User: What is the target?

Model: It is an archaeal protein containing a dimerisation domain like that of the RNA polymerase subunit RBP11. The site spans helical residues, a loop and the edge of a beta sheet, and the binder is a nanobody. Every structure and binding effect here comes from computation, not measurement.

User: Here is the target sequence: MIKMEKVVFEKNKIKLMFKPFDQGMLNAINKKIWEDKSVKKSGFQVTHPEVGEAIFTLETEKTDAKKVWNNAVAELKKQFKEISN

And the starting nanobody: QVQLVETGGGLVQAGGSLRLSCVASGGIFYILKMGWFRQAPGKERDFVAGIEIDSGDTYYQDSVKGRFTISRDNAKNTVYLQMNSLKPEDTAVYYCKALVSEYPGSYYGDNVWGRGTLVTVSS

The predicted pose of the binder on its target:
Amino acid sequence: MIKMEKVVFEKNKIKLMFKPFDQGMLNAINKKIWEDKSVKKSGFQVTHPEVGEAIFTLETEKTDAKKVWNNAVAELKKQFKEISN
Amino acid sequence: QVQLVETGGGLVQAGGSLRLSCVASGGIFYILKMGWFRQAPGKERDFVAGIEIDSGDTYYQDSVKGRFTISRDNAKNTVYLQMNSLKPEDTAVYYCKALVSEYPGSYYGDNVWGRGTLVTVSS
Repeated sequence: MIKMEKVVFEKNKIKLMFKPFDQGMLNAINKKIWEDKSVKKSGFQVTHPEVGEAIFTLETEKTDAKKVWNNAVAELKKQFKEISN
Repeated sequence: QVQLVETGGGLVQAGGSLRLSCVASGGIFYILKMGWFRQAPGKERDFVAGIEIDSGDTYYQDSVKGRFTISRDNAKNTVYLQMNSLKPEDTAVYYCKALVSEYPGSYYGDNVWGRGTLVTVSS
């Protein structure tokens, strides 16, 4: 089971810890996040490979970082639903 | 500091083609993604096309699929946008964007923008 912890949770900056992480999922999310013009920094770093821990960082200019994250997740869910049809 | 320079903009008739180039230069860096955004007069800057530099995977906004092709030349730190079957609604300033890391093996980085190149598509 994937567990996610909020390490930083501010209006313009979030850091989420995943343990274990899914590289394909985080790459797909980051792809959608990167399409947003307000994003200053994004992506993930593997912190403890043996236990599959990674931290995803998202930093935005004016837009709420949580909104950017939630939109990216929603767009991916939409794409998966279309494939499942 | 990483700098992005776009070239290839200009005036073209509807139905025509243009090829944009974006060259990345500067100190030591690792480019994770590159791509194109555009901003039409009075509009927000919107995503057009992107490419994952390592894998070569490409992705496009729906309105340009089949007409625009993004490609890369990793040896030159350059991406291209081939724009075919151009329409007046493609008129915009086109901006190059890159996600750039200071560290090899990282999937985390800073976004860098170019200064833009104007594309005008006439009727």

How do they meet?

Model: Numbering runs sequentially along each chain, without an antibody scheme. The binder's CDR3 lies along the target from Lys40 to Phe44, pairing backbone to backbone. The target's Trp34 sits among binder residues Lys33, Phe37, Tyr59, Lys97 and Leu99, and its Lys37 forms a salt bridge with framework Glu44. Each trial is compared with the reference, the best design so far.

User: What does mutating the binder's serine 106 to asparagine do?

Model: It gives a predicted loss, so the starting design remains the reference. Ser106, in CDR3, only grazes the target's Gln45. Asparagine brushes Phe44 too but forms no hydrogen bond with either, and the binder's Lys97 loses its bond to the target's Asp36 backbone.

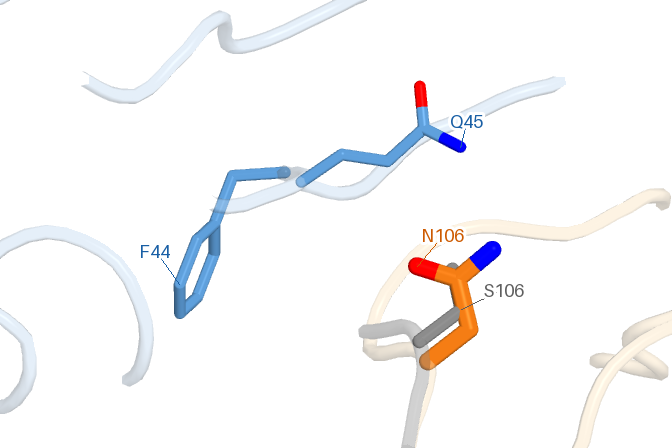
Serine 106 to asparagine near the target's Phe44 and Gln45, with the old side chain gray, the new one orange and target residues blue. Here and below, any dashes link polar atoms that lie close in one sampled model; some don't hold up in repeat predictions, and the text doesn't count them.

User: And serine 106 to threonine?

Model: That is also a predicted loss. Threonine keeps a hydroxyl and makes only glancing contact with the target's Phe44 and Gln45. The contacts do not explain the result, though both replacements are bulkier than serine.

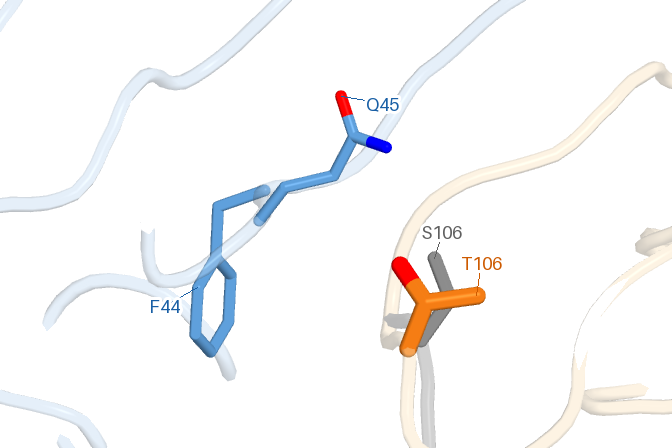
Serine 106 to threonine, with the target's Phe44 and Gln45.

User: What about tyrosine 59 to glycine in CDR2?

Model: This mutation brings a predicted gain and enters the reference. Tyr59 rests against the target's Lys31 and Trp34, while glycine makes no lasting contact. However, the binder's Phe47 now packs against Trp34, and its Asp57 forms a salt bridge with Lys31. Removing the ring may let these neighbours settle closer to the target.

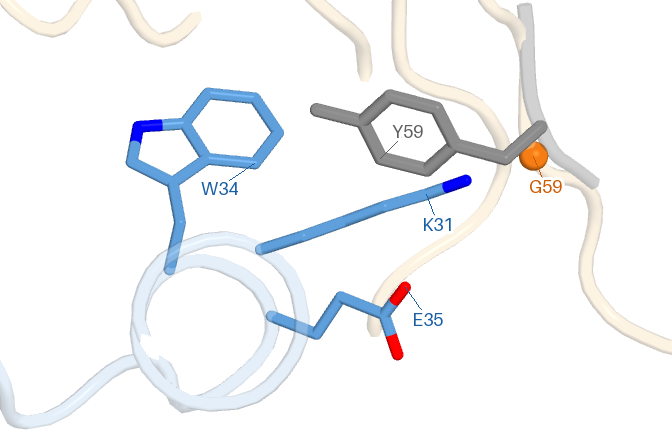
Tyrosine 59 to glycine, with the target's Lys31, Trp34 and Glu35.

User: How does glycine 109 to isoleucine fare?

Model: The predicted loss is large. Gly109, in CDR3, makes a backbone hydrogen bond with the target's Ser42, and with isoleucine no reliable binding arrangement emerges. A side chain here probably crowds the paired backbones or disfavors the shape that glycine allows.

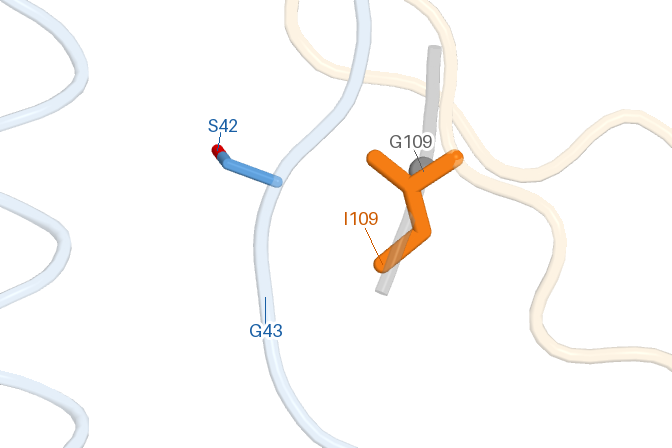
Glycine 109 to isoleucine, laid onto the earlier design's pose, with the target's Ser42 and Gly43.

User: What happens with leucine 99 to threonine?

Model: A large predicted loss follows. Leu99, in CDR3, packs against the target's Trp34, and threonine trades that for a hydrogen bond. The binder's Lys97 also loses its bond to the Asp36 backbone, while Tyr107 loses its packing against Gln23 and its backbone bond with Phe44. Leucine's nonpolar bulk seems to suit the indole ring and help seat the loop.

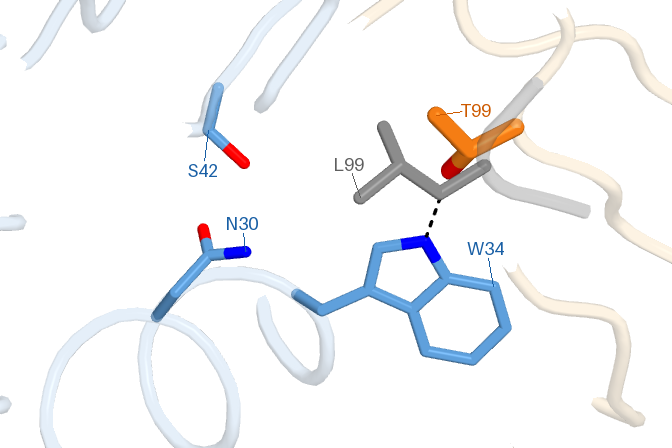
Leucine 99 to threonine, with the target's Asn30, Trp34 and Ser42.

User: And tyrosine 107 to tryptophan, also in CDR3?

Model: It comes out as a predicted loss. Like tyrosine, tryptophan lies against the target's Gln23 and Phe44 and keeps the backbone bond with Phe44. The hydrogen bond to Gln23 disappears, which suggests that a larger ring cannot make up for the missing hydroxyl.

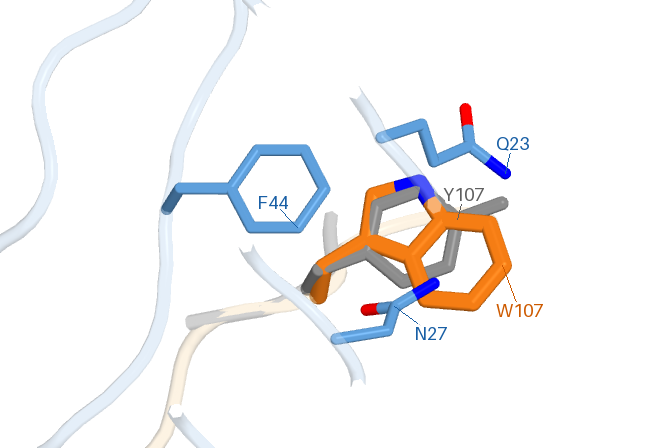
Tyrosine 107 to tryptophan, with the target's Gln23, Asn27 and Phe44.

User: What does glycine 35 to alanine do in CDR1?

Model: It causes a large predicted loss. Gly35 has only a faint contact with the target's Trp34, yet the alanine variant cannot be placed on the target with confidence. Glycine may be leaving room for that ring, so that even a methyl group intrudes.

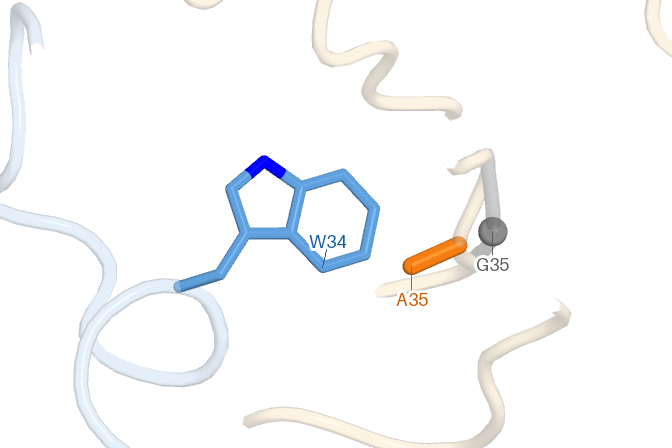
Glycine 35 to alanine, with the target's Trp34.

User: How about tyrosine 108 to phenylalanine?

Model: The result is a predicted gain, and Phe108 joins Gly59 in the reference. This CDR3 tyrosine lies across the target's Lys41, Ser42, Gly43, Gln45 and Thr57 without hydrogen bonding to them. Phenylalanine keeps those contacts and also touches Phe44. The ring appears to do the work, and dropping the hydroxyl may spare the cost of stripping water from it.

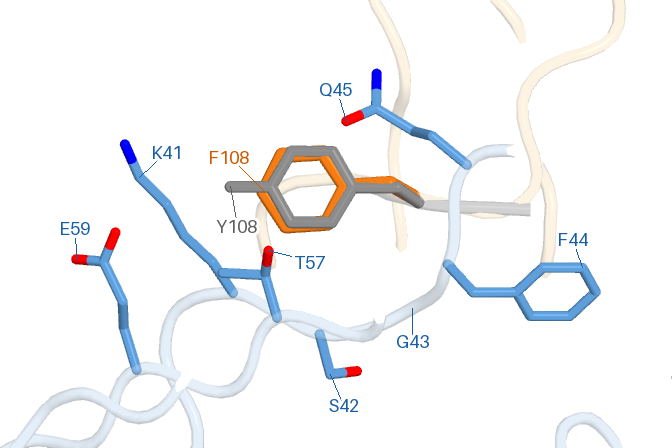
Tyrosine 108 to phenylalanine, with the target's Lys41 through Gln45, Thr57 and Glu59.

User: What comes of tyrosine 107 to proline?

Model: This trial shows a large predicted loss. Tyr107 offers a ring, a hydrogen bond to the target's Gln23 and backbone pairing with Phe44, whereas the proline variant has no dependable pose. Proline lacks a backbone NH and restricts the chain, which likely disrupts the pairing.

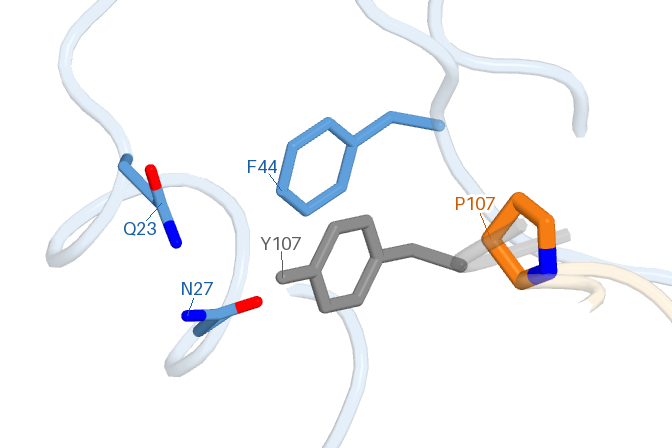
Tyrosine 107 to proline, with the target's Gln23, Asn27 and Phe44.

User: And asparagine 111 to tyrosine?

Model: Here the predicted loss is large as well. Asn111, in CDR3, hydrogen bonds to the target's Trp34 and to the Val39 backbone. Tyrosine gives up those bonds, although it keeps the backbone pairing with Lys40, bonds to Ser42 and packs against Trp34 and Val39 through Ser42. The wider contact apparently cannot replace a small, well-placed amide.

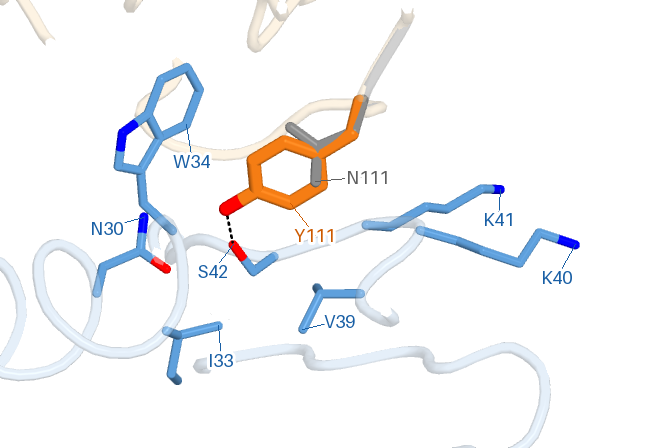
Asparagine 111 to tyrosine, with target residues including Trp34, Val39, Lys40 and Ser42.

User: What about lysine 33 to histidine in CDR1?

Model: Histidine gives a predicted gain and is carried forward with Gly59 and Phe108. Lys33 packs against the target's Trp34, while histidine reaches Lys31 as well, and the binder's Tyr107 picks up contact with Asn27. A compact, mostly neutral ring plausibly sits better beside the target's Lys31 than another positive charge does.

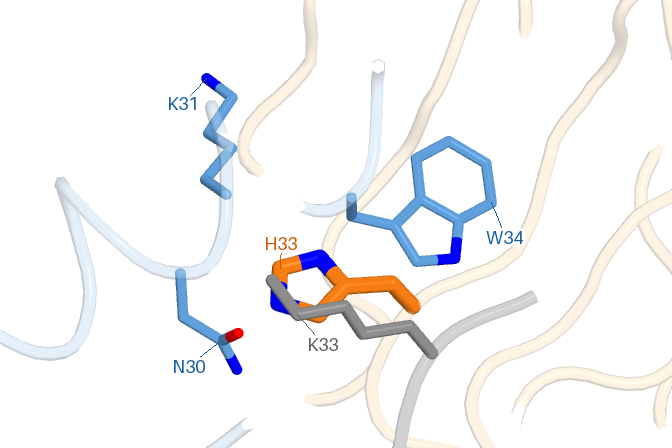
Lysine 33 to histidine, with the target's Asn30, Lys31 and Trp34.

User: How does glycine 35 to lysine do?

Model: It produces a large predicted loss. Where glycine just brushes the target's Trp34, lysine leaves no trustworthy model of the complex. Together with the alanine result, this points to a lack of space for a side chain.

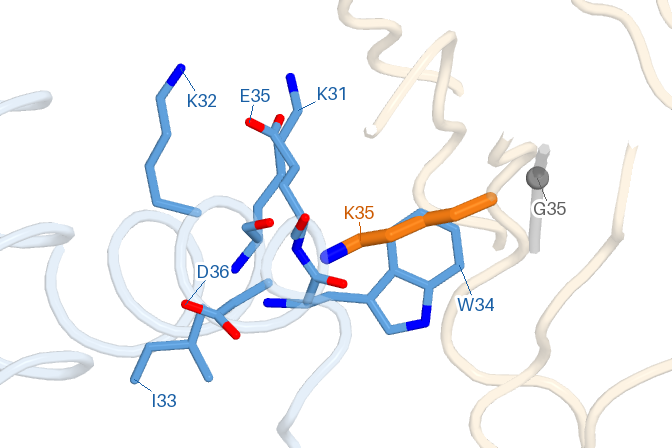
Glycine 35 to lysine, laid onto the earlier design's pose, with the target's Lys31 through Asp36.

User: What does leucine 99 to threonine do in the present reference?

Model: Once more it is a large predicted loss. A hydrogen bond again replaces packing against the target's Trp34. The binder's Asn111 gains contact with Lys40 but loses its bond to Trp34, while His33 parts from Lys31 and Tyr107 from Asn27. In both backgrounds, the disturbance spreads beyond the mutated residue.

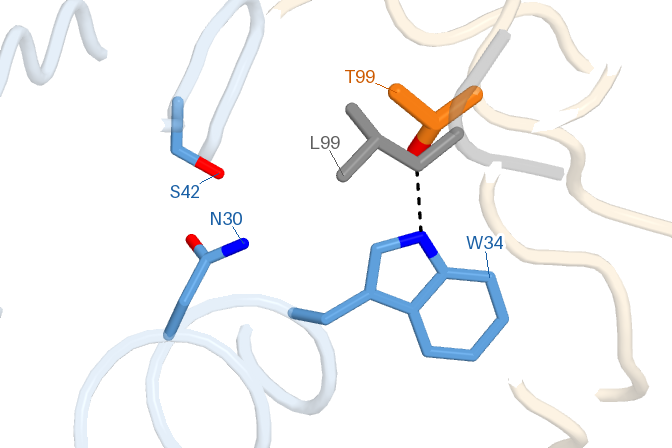
Leucine 99 to threonine in the updated reference, with the target's Asn30, Trp34 and Ser42.

User: And glycine 109 to tyrosine?

Model: That mutation leads to a large predicted loss. Glycine pairs with the backbone of the target's Ser42, but no convincing pose is found with tyrosine. An aromatic ring seems no easier to accommodate than isoleucine.

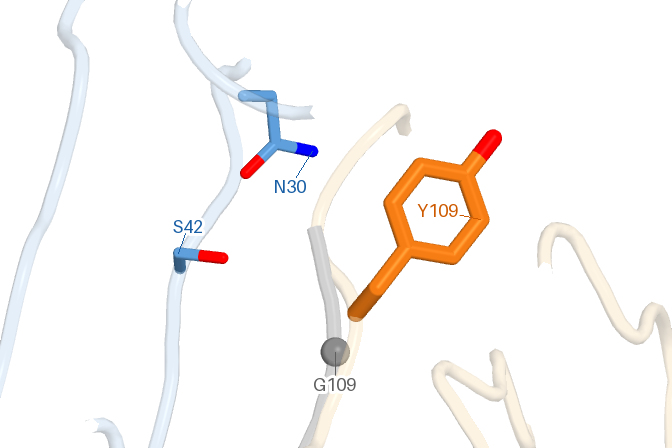
Glycine 109 to tyrosine, with the target's Asn30 and Ser42.

User: What about glycine 109 to serine?

Model: Serine, too, yields a large predicted loss. Its pose is uncertain, so the fate of the bond to the target's Ser42 is unclear. Since small, branched and aromatic replacements all fare poorly, the position probably needs glycine's minimal size or backbone freedom.

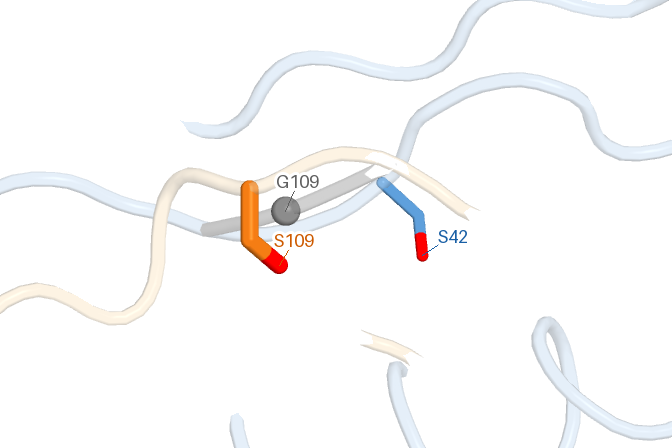
Glycine 109 to serine, with the target's Ser42.

User: How does glycine 35 to alanine fare in this reference?

Model: The predicted loss is again large. Glycine's light touch on the target's Trp34 gives way to no stable contact. The binder's Phe37 and Lys97 stop packing against Trp34, and its Thr58 backbone loses a hydrogen bond to Lys31. This fits the idea that the methyl disturbs how the tryptophan is cradled.

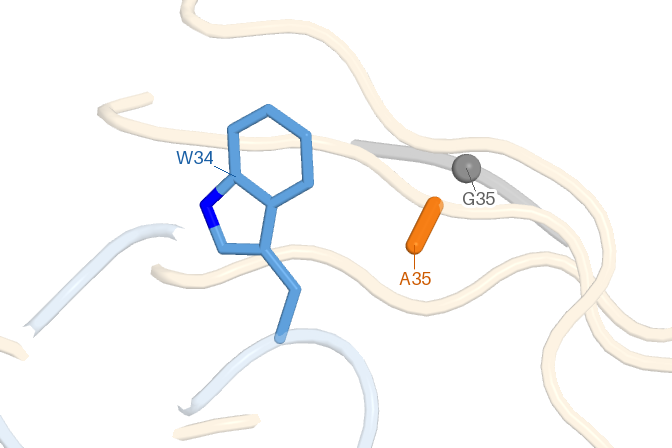
Glycine 35 to alanine in the updated reference, with the target's Trp34.

User: And tyrosine 107 to isoleucine?

Model: Isoleucine registers a predicted loss. It keeps tyrosine's packing and backbone bond with the target's Phe44, but no longer reaches Gln23 or Asn27, and the binder's Thr58 loses its backbone bond to Lys31. As with tryptophan, preserving the pairing appears to limit the damage compared with proline.

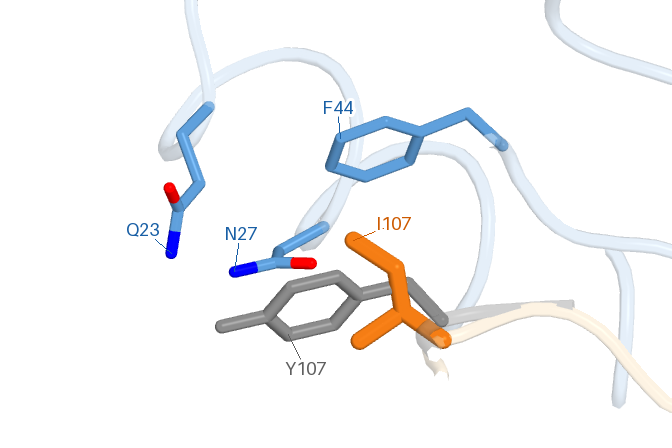
Tyrosine 107 to isoleucine, with the target's Gln23, Asn27 and Phe44.

User: Which design is best overall?

Model: It is the one combining tyrosine 59 to glycine, tyrosine 108 to phenylalanine and lysine 33 to histidine. It shows a large predicted gain over the start, and its interface is modelled with confidence.

Its sequence is: QVQLVETGGGLVQAGGSLRLSCVASGGIFYILHMGWFRQAPGKERDFVAGIEIDSGDTGYQDSVKGRFTISRDNAKNTVYLQMNSLKPEDTAVYYCKALVSEYPGSYFGDNVWGRGTLVTVSS

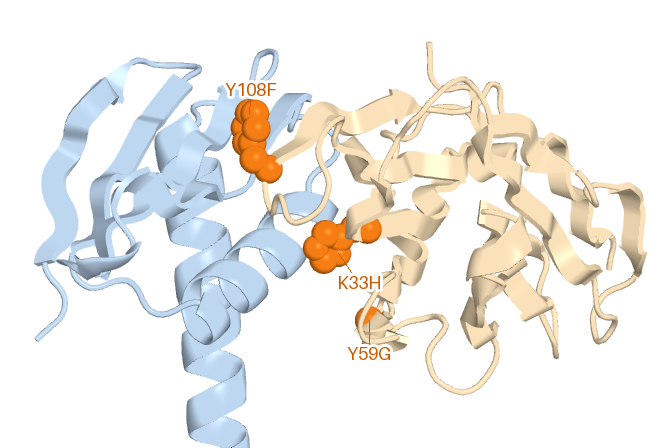
The final complex, with the target pale blue, the binder pale orange and side chains that differ from the start as orange spheres.

User: So what does this target want from a binder?

Model: The predictions favor a close fit around the target's Trp34, with nonpolar Leu99, the His33 ring, Asn111's amide and the space left by Gly35 on the binder. Phe37, Phe47 and Lys97 complete that surround, though they are untested. Glycine is preferred to tyrosine at binder position 59, apparently letting Phe47 reach Trp34 and Asp57 pair with the target's Lys31.

Along the target's strand, they favor backbone pairing from binder residues Tyr107, Gly109 and Asn111. Position 107 does best with a tyrosine that also bonds to the target's Gln23, position 108 with a plain aromatic ring, and position 106 with a small serine. The changes to avoid are side chains at 35 or 109, proline at 107, and trading the packing of Leu99 or the hydrogen bonds of Asn111 for other contacts.